# Fitting a minibinder to an aromatic-ring-hydroxylating dioxygenase

How should a small helical protein cover a surface where greasy side chains lie among charged ones? This site on an aromatic-ring-hydroxylating dioxygenase from Sphingomonadales mixes leucines and valines with arginines and acids across a helix, strands and loops.

Target sequence: MRGPSIADVEAFLVDEARLLDARDWNAWNQLFTPDGIYWVPAQPGQKDPLRHVSLIYEDALLREVRIRRFDDRNAFSLQGGPRGWRMVANVRIDSSDPLAGTLTASSRLIAAEYQRERVTRFEAFVTHRLVIQEGQLRIALKRVELLDCDAAHGDISLYL

Starting binder, 63 residues: SPEQDDLFLYKMRILQYLEVVGSEEEVINYYQEILQEFPDDPELRKLIEKYFKRYLKRIEKRQ

Predicted starting complex, target first:
């Protein structure tokens, strides 16, 4: 059995970005495995998500609460809500285990959100640990290391 | 409510850290405190209970 190609991984990341741009948090959350983790470290190169404070470290249950909070927080603009925009580039498969049906991919992210006449931008090094379940890619871990991860951060009102 | 969700997420982040760096007594006391902080949101209380049970099982295995 062959693992996913680089083209398959790129297509998955493009689909993920489309969901995130649309703020379809529930559909995005369904891309995760049941035990999948969304992790935003607080230090460059942080390897232990729990022995140091992370900006975000969430399992499925915590993501459901934050999604509920994001929906409550939306102040709708002229078009009924914030507008998202992302570029995902430099996709690379760092490792692959076709027998286990797993792989790790890295990429670069520029994300922006327009709301209330302001644009908020983020730049990140992103790692996805992906698994094949029922013939589809799912996220076991998404690690988003913000370029400025160790700066003082205000409210982050989106998933990256 | 939005305010309750913000408080919950904040408390859970503290718990995640405390479970690693704190004593078992400190963690248990913190779980017991936060169980009383969401009287009007049974879904959040159920989540706290689930994490508390998972923690208790984990420390029981260490002993």
């Amino acid at each position: 059995m062959r693992g996913p190609s680089i083209a398959d991984v790129e297509a998955f990341l493009v689909d993920e970005a489309r969901l995130l741009d649309a703020r379809d948090w529930n559909a995005w959350n369904q891309l995760f495995t049941p035990d999948g983790i969304y992790w935003v470290p607080a230090q460059p190169g942080q390897k232990d998500p729990l022995r140091h404070v992370s900006l975000i470290y969430e399992d499925a249950l915590l993501r459901e609460v934050r999604i509920r909070r994001f929906d409550d927080r939306n102040a709708f603009s002229l078009q009924g809500g914030p507008r998202g925009w992302r570029m995902v580039a430099n996709v690379r498969i760092d490792s692959s285990d076709p027998l286990a049906g797993t792989l790790t991919a890295s990429s670069r992210l520029i994300a922006a959100e327009y709301q209330r006449e302001r644009v908020t931008r983020f730049e990140a090094f992103v790692t996805h640990r992906l698994v094949i379940q029922e013939g589809q890619l799912r996220i076991a871990l998404k690690r988003v290391e913000l370029l400025d991860c160790d700066a003082a951060h205000g409210d982050i009102s989106l998933y990256l | 409510s939005p305010e309750q969700d913000d408080l919950f997420l904040y408390k859970m982040r503290i718990l995640q850290y405390l479970e690693v760096v704190g004593s078992e007594e400190e963690v248990i006391n913190y779980y017991q405190e936060i169980l009383q902080e969401f009287p009007d949101d049974p879904e959040l209380r159920k989540l706290i209970e689930k994490y508390f049970k998972r923690y208790l099982k984990r420390i029981e295995k260490r002993q």

All structures and binding outcomes here are predicted, not measured. Each round makes one substitution in the incumbent, the best binder so far.

## The target helix and its charged rim

Round 1. Asp6, in binder helix 1, forms a salt bridge with target Arg69. Would Asp6→Val help or hurt the interaction?

Result: It is predicted to hurt, and Asp6 stays. Valine still touches Arg69 but cannot pair with its charge, the likely cause of the decline.

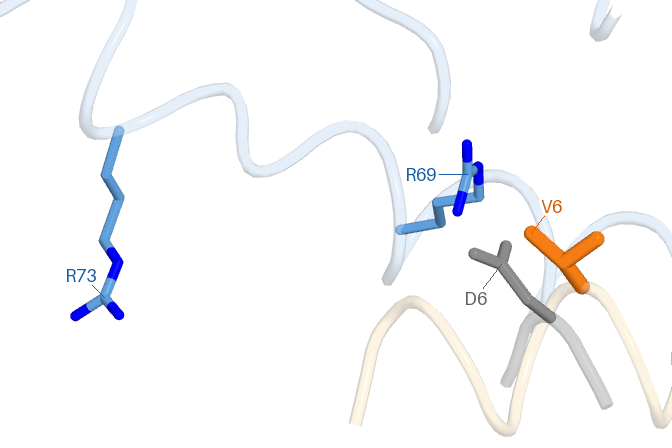
Asp6→Val, with the old side chain gray, the new one orange, and target Arg69 and Arg73 blue. These views use one predicted model apiece and draw its polar contacts as dashes; the text goes by what most predictions agree on, which may be fewer bonds.

Round 2. Glu43, in binder helix 3, forms a salt bridge with target Arg68. True or false: Glu43→Tyr would favor binding?

Result: True in the prediction, and this variant becomes the incumbent. Tyrosine lies against Arg68 and hydrogen-bonds to target Glu64. The gain may come from the ring's packing or from removing a negative charge near Glu64.

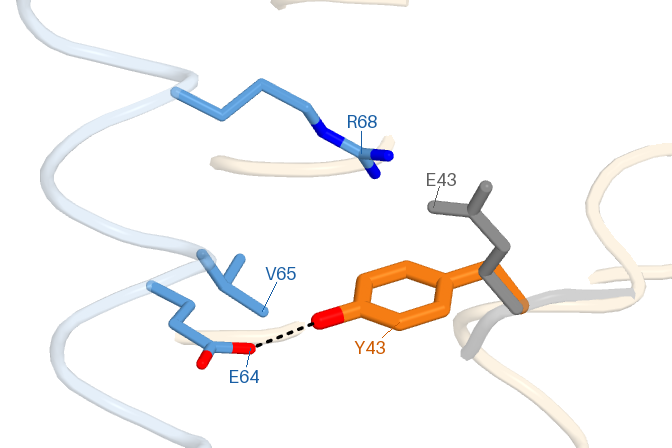
Glu43→Tyr beside target Glu64, Val65 and Arg68.

Round 3. Leu9, in binder helix 1, rests against target Val65 and Arg66. Is the Leu9→Ile variant worse at binding than the incumbent?

Result: Yes, it is modelled as worse and is dropped. Isoleucine keeps those neighbors, but binder Tyr17 loses target Val53 and binder Tyr51 loses target Leu62. Branching near the backbone may shift how the helix sits.

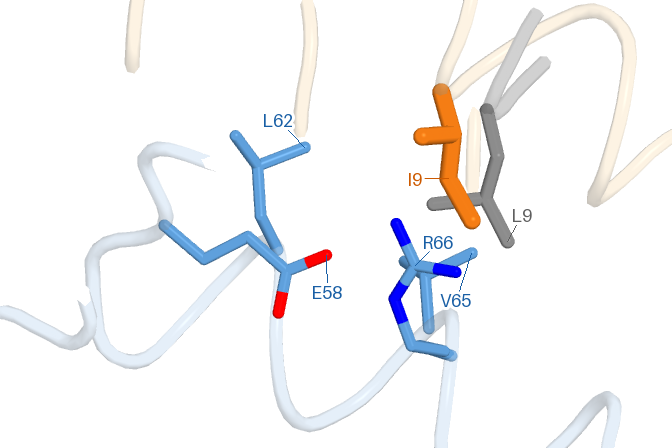
Leu9→Ile among target Glu58, Leu62, Val65 and Arg66.

Round 4. Arg54, in binder helix 3, pairs with the charge of target Asp59. Should I expect Arg54→His to boost binding?

Result: No, expect essentially no change, so Arg54 stays. Histidine makes no lasting contact with the target, suggesting that this salt bridge contributes little.

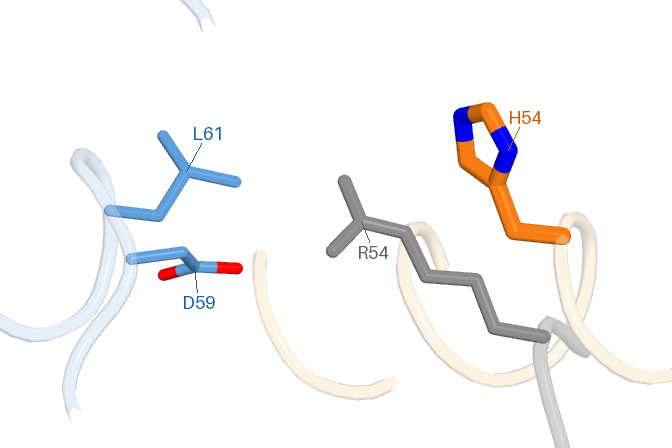
Arg54→His near target Asp59 and Leu61.

## The strands and the neighboring leucines

Round 5. Arg13, in binder helix 1, touches target Leu55 and hydrogen-bonds to its backbone. Is binding preserved in the Arg13→Tyr variant?

Result: No, predicted binding is reduced, and the incumbent stands. Tyrosine hydrogen-bonds to target Glu58 and Arg66 instead, which apparently does not make up for releasing the strand.

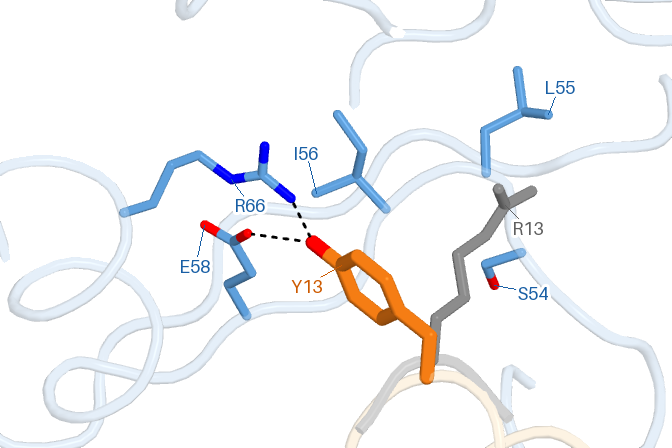
Arg13→Tyr with target Leu55, Glu58 and Arg66.

Round 6. Lys50, in binder helix 3, only grazes target Leu61. Would Lys50→Ile help or hurt?

Result: It is predicted to help, and Ile50 joins Tyr43 in the incumbent. Isoleucine also just brushes Leu61, so the contacts do not explain the gain.

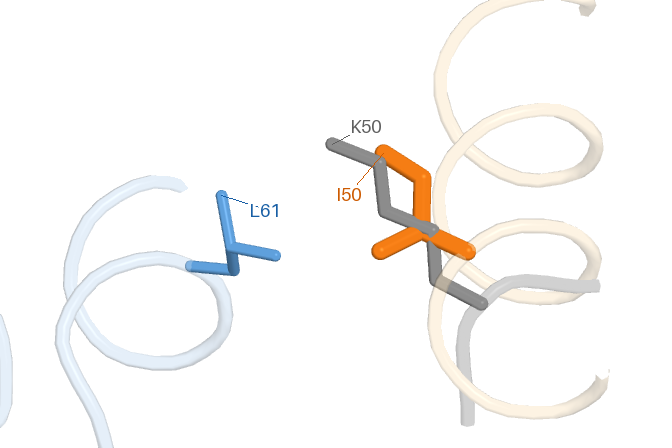
Lys50→Ile near target Leu61.

Round 7. Binder Leu9 now nestles against target Leu62, Val65 and Arg66. True or false: Leu9→His would favor binding?

Result: False; computed binding is far worse, and Leu9 stays. Histidine keeps these neighbors and adds hydrogen bonding to the target backbone, but binder Pro2 loses its backbone hydrogen bond to target Arg69. A polar ring probably suits this greasy spot poorly.

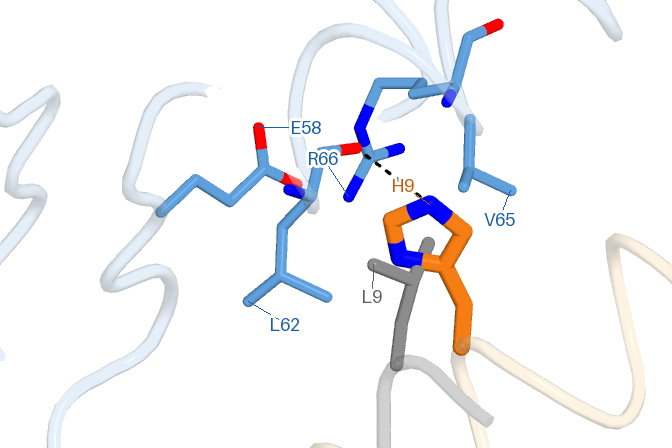
Leu9→His among target Glu58, Leu62, Val65 and Arg66.

Round 8. Lys46, in binder helix 3, has no consistent partner on the target. Is the Lys46→Glu variant worse at binding than the incumbent?

Result: No, it is predicted to be about equivalent and is not adopted. Glutamate finds no partner either, which may be why reversing the charge matters so little.

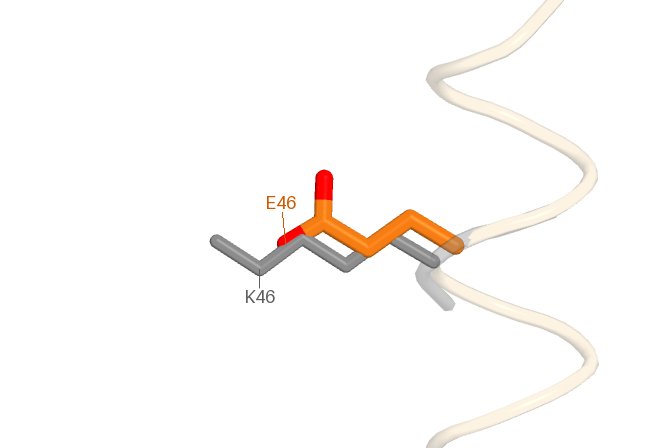
Lys46→Glu, with no target residue near enough to draw.

Round 9. Binder Leu9 still meets target Leu62, Val65 and Arg66. Should I expect Leu9→Tyr to boost binding?

Result: No, expect a decline; leucine is retained. Tyrosine hydrogen-bonds to target Glu58 and touches Leu62 and Arg66, but both this position and binder Leu44 lose Val65. The ring may be too large to sit as leucine does.

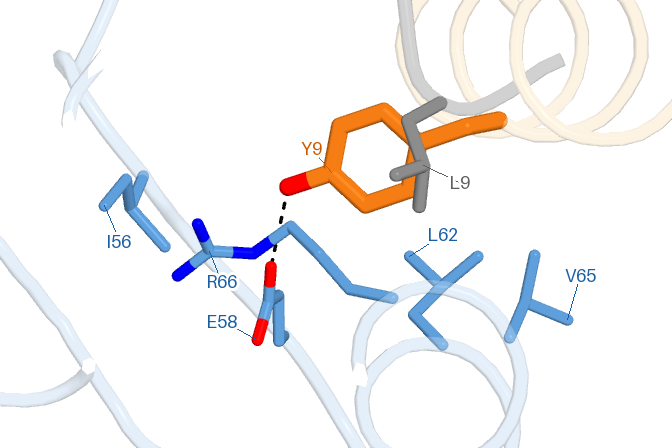
Leu9→Tyr with target Glu58, Leu62, Val65 and Arg66.

## Aromatic contacts with the helix and loop

Round 10. Binder Tyr43 lies against target Arg68 and hydrogen-bonds to target Glu64. Is binding preserved in the Tyr43→Phe variant?

Result: Yes, it is essentially preserved in the model, and Tyr43 stays. Phenylalanine gives up the hydrogen bond, keeps Arg68 and adds target Val65, while binder Ile50 settles against target Leu61. The hydroxyl seems dispensable, though the added packing could be compensating.

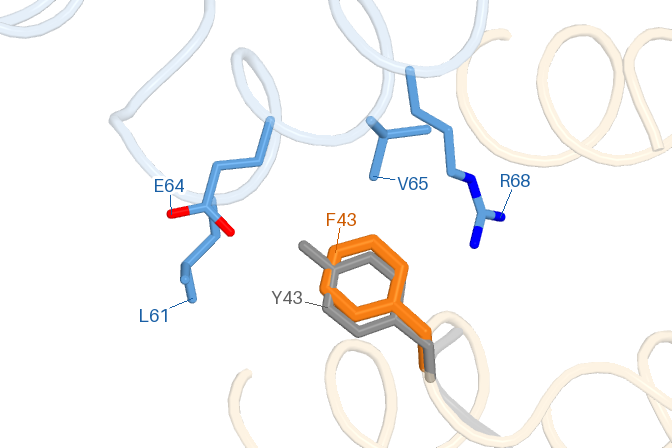
Tyr43→Phe beside target Leu61, Glu64, Val65 and Arg68.

Round 11. Tyr17, in binder helix 1, leans on the target loop at Arg51, His52 and Val53. Would Tyr17→His help or hurt?

Result: It helps, by the prediction, and His17 enters the incumbent. Histidine keeps Arg51 and Val53 and hydrogen-bonds to the backbone of target Leu50. The smaller ring plausibly places a polar atom where the loop can use it.

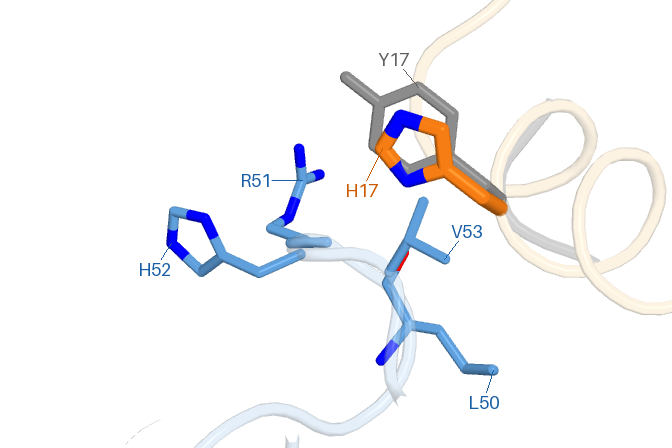
Tyr17→His at target Leu50, Arg51, His52 and Val53.

Round 12. Phe8, in binder helix 1, covers target Leu62 and Val65. True or false: Phe8→Tyr would favor binding?

Result: False; it is predicted to disfavor binding, so Phe8 remains. Tyrosine covers the same residues, but binder Leu9 loses Leu62, whose backbone now hydrogen-bonds to binder Tyr51. A hydroxyl may be costly to accommodate in this nonpolar patch.

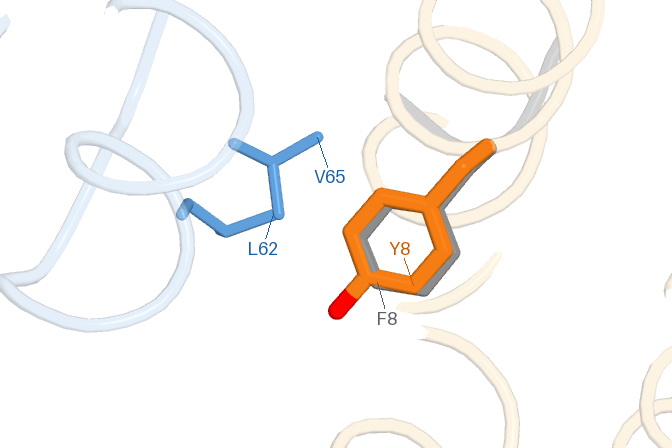
Phe8→Tyr against target Leu62 and Val65.

## From the helix face out to the loop

Round 13. Leu47, in binder helix 3, presses against target Leu61. Is the Leu47→Ser variant worse at binding than the incumbent?

Result: Yes, it is modelled as far worse and is discarded. Serine hardly reaches Leu61, and contacts shift elsewhere, with binder Leu9 losing target Leu62. The small polar side chain probably leaves a gap in the hydrophobic contact.

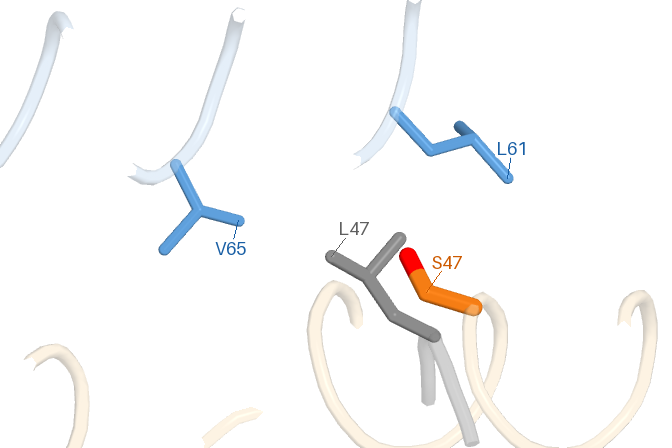
Leu47→Ser near target Leu61 and Val65.

Round 14. Asp5, in binder helix 1, touches target Val65 and Arg69 and forms a salt bridge with target Arg68, close to the like charge of target Asp72. Should I expect Asp5→Gly to boost binding?

Result: No, expect a decline, so Asp5 stays. Glycine only skims Val65, and both this position and binder Asp41 lose their pairing with Arg68. Those losses, perhaps with a floppier helix, likely outweigh any relief from repulsion.

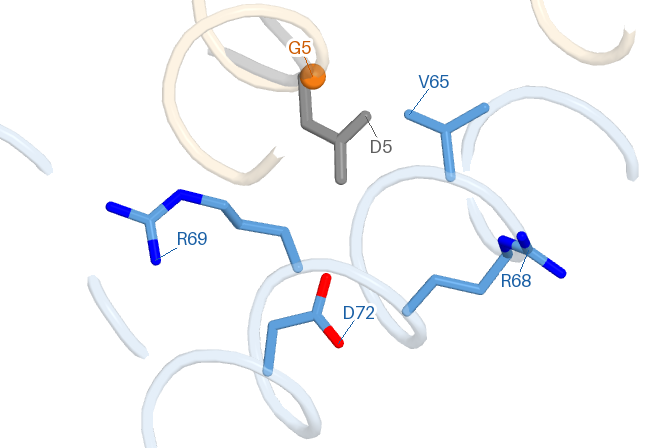
Asp5→Gly with target Val65, Arg68, Arg69 and Asp72.

Round 15. Tyr51, in binder helix 3, hydrogen-bonds to target Asp59 and spans target Leu61 and Leu62. Is binding preserved in the Tyr51→Ile variant?

Result: No, computed binding is reduced, and Tyr51 is kept. Isoleucine makes only glancing contact with the leucines, and binder Leu47 loses target Leu61. Hydrophobicity alone seems unable to replace tyrosine's reach and hydrogen bond.

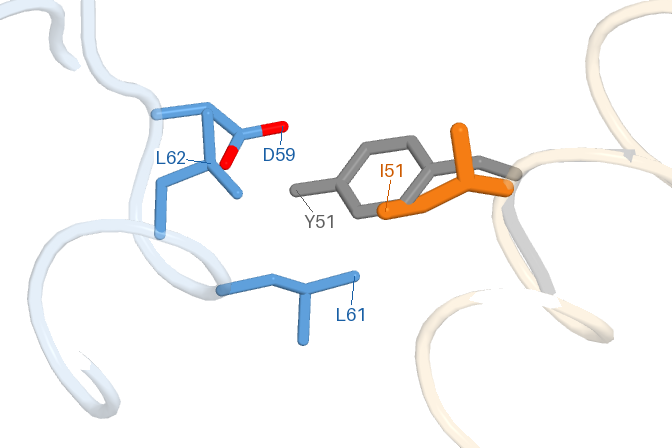
Tyr51→Ile beside target Asp59, Leu61 and Leu62.

Round 16. Binder His17 hydrogen-bonds to the backbone of target Leu50 and touches target Arg51 and Val53. Would His17→Asn help or hurt?

Result: It is predicted to hurt, leaving the incumbent unchanged. Asparagine retains only Val53. Although polar, it probably lacks the reach and flat ring that fit histidine to this loop.

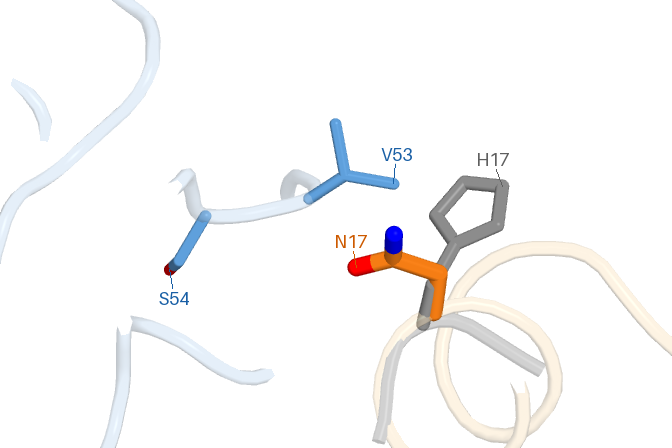
His17→Asn near target Val53 and Ser54, with the old binder overlaid on the new pose.

## The whole interface

The best design carries Tyr17→His + Glu43→Tyr + Lys50→Ile. It is predicted to bind far better than the start, and its interface is modelled with confidence.

Final binder: SPEQDDLFLYKMRILQHLEVVGSEEEVINYYQEILQEFPDDPYLRKLIEIYFKRYLKRIEKRQ

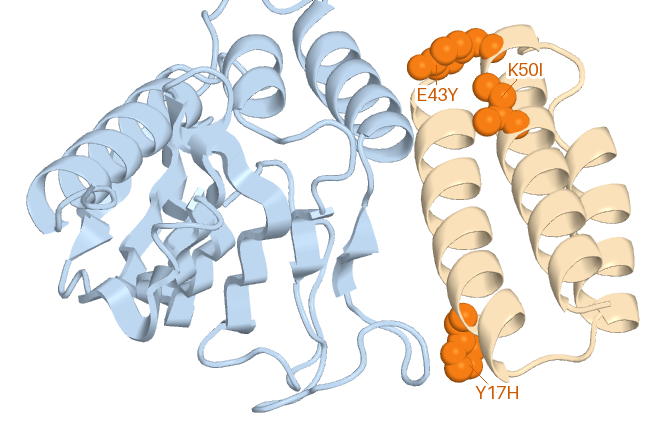
The final complex, with the target pale blue, the binder pale orange and the side chains that differ from the start as orange spheres.

What does this target want from a binder? The predictions favor well-fitted nonpolar side chains over target Leu61, Leu62 and Val65, supplied by binder Phe8, Leu9 and Leu47. Binder Tyr51 extends that cover while hydrogen-bonding to target Asp59.

Around this center, they favor acids at binder positions 5 and 6, facing target Arg68 and Arg69, and an aromatic ring at position 43. Binder Arg13 and His17 suit the backbone of the target's strand and loop. Isoleucine is preferred to lysine at binder position 50 for unclear reasons, while positions 46 and 54 tolerate the substitutions tried.

The predictions argue most strongly against polar replacements for binder Leu9 and Leu47. They also disfavor reshaping the central side chains or removing the acids at positions 5 and 6. An added hydrogen bond does not appear to pay for disturbed hydrophobic packing.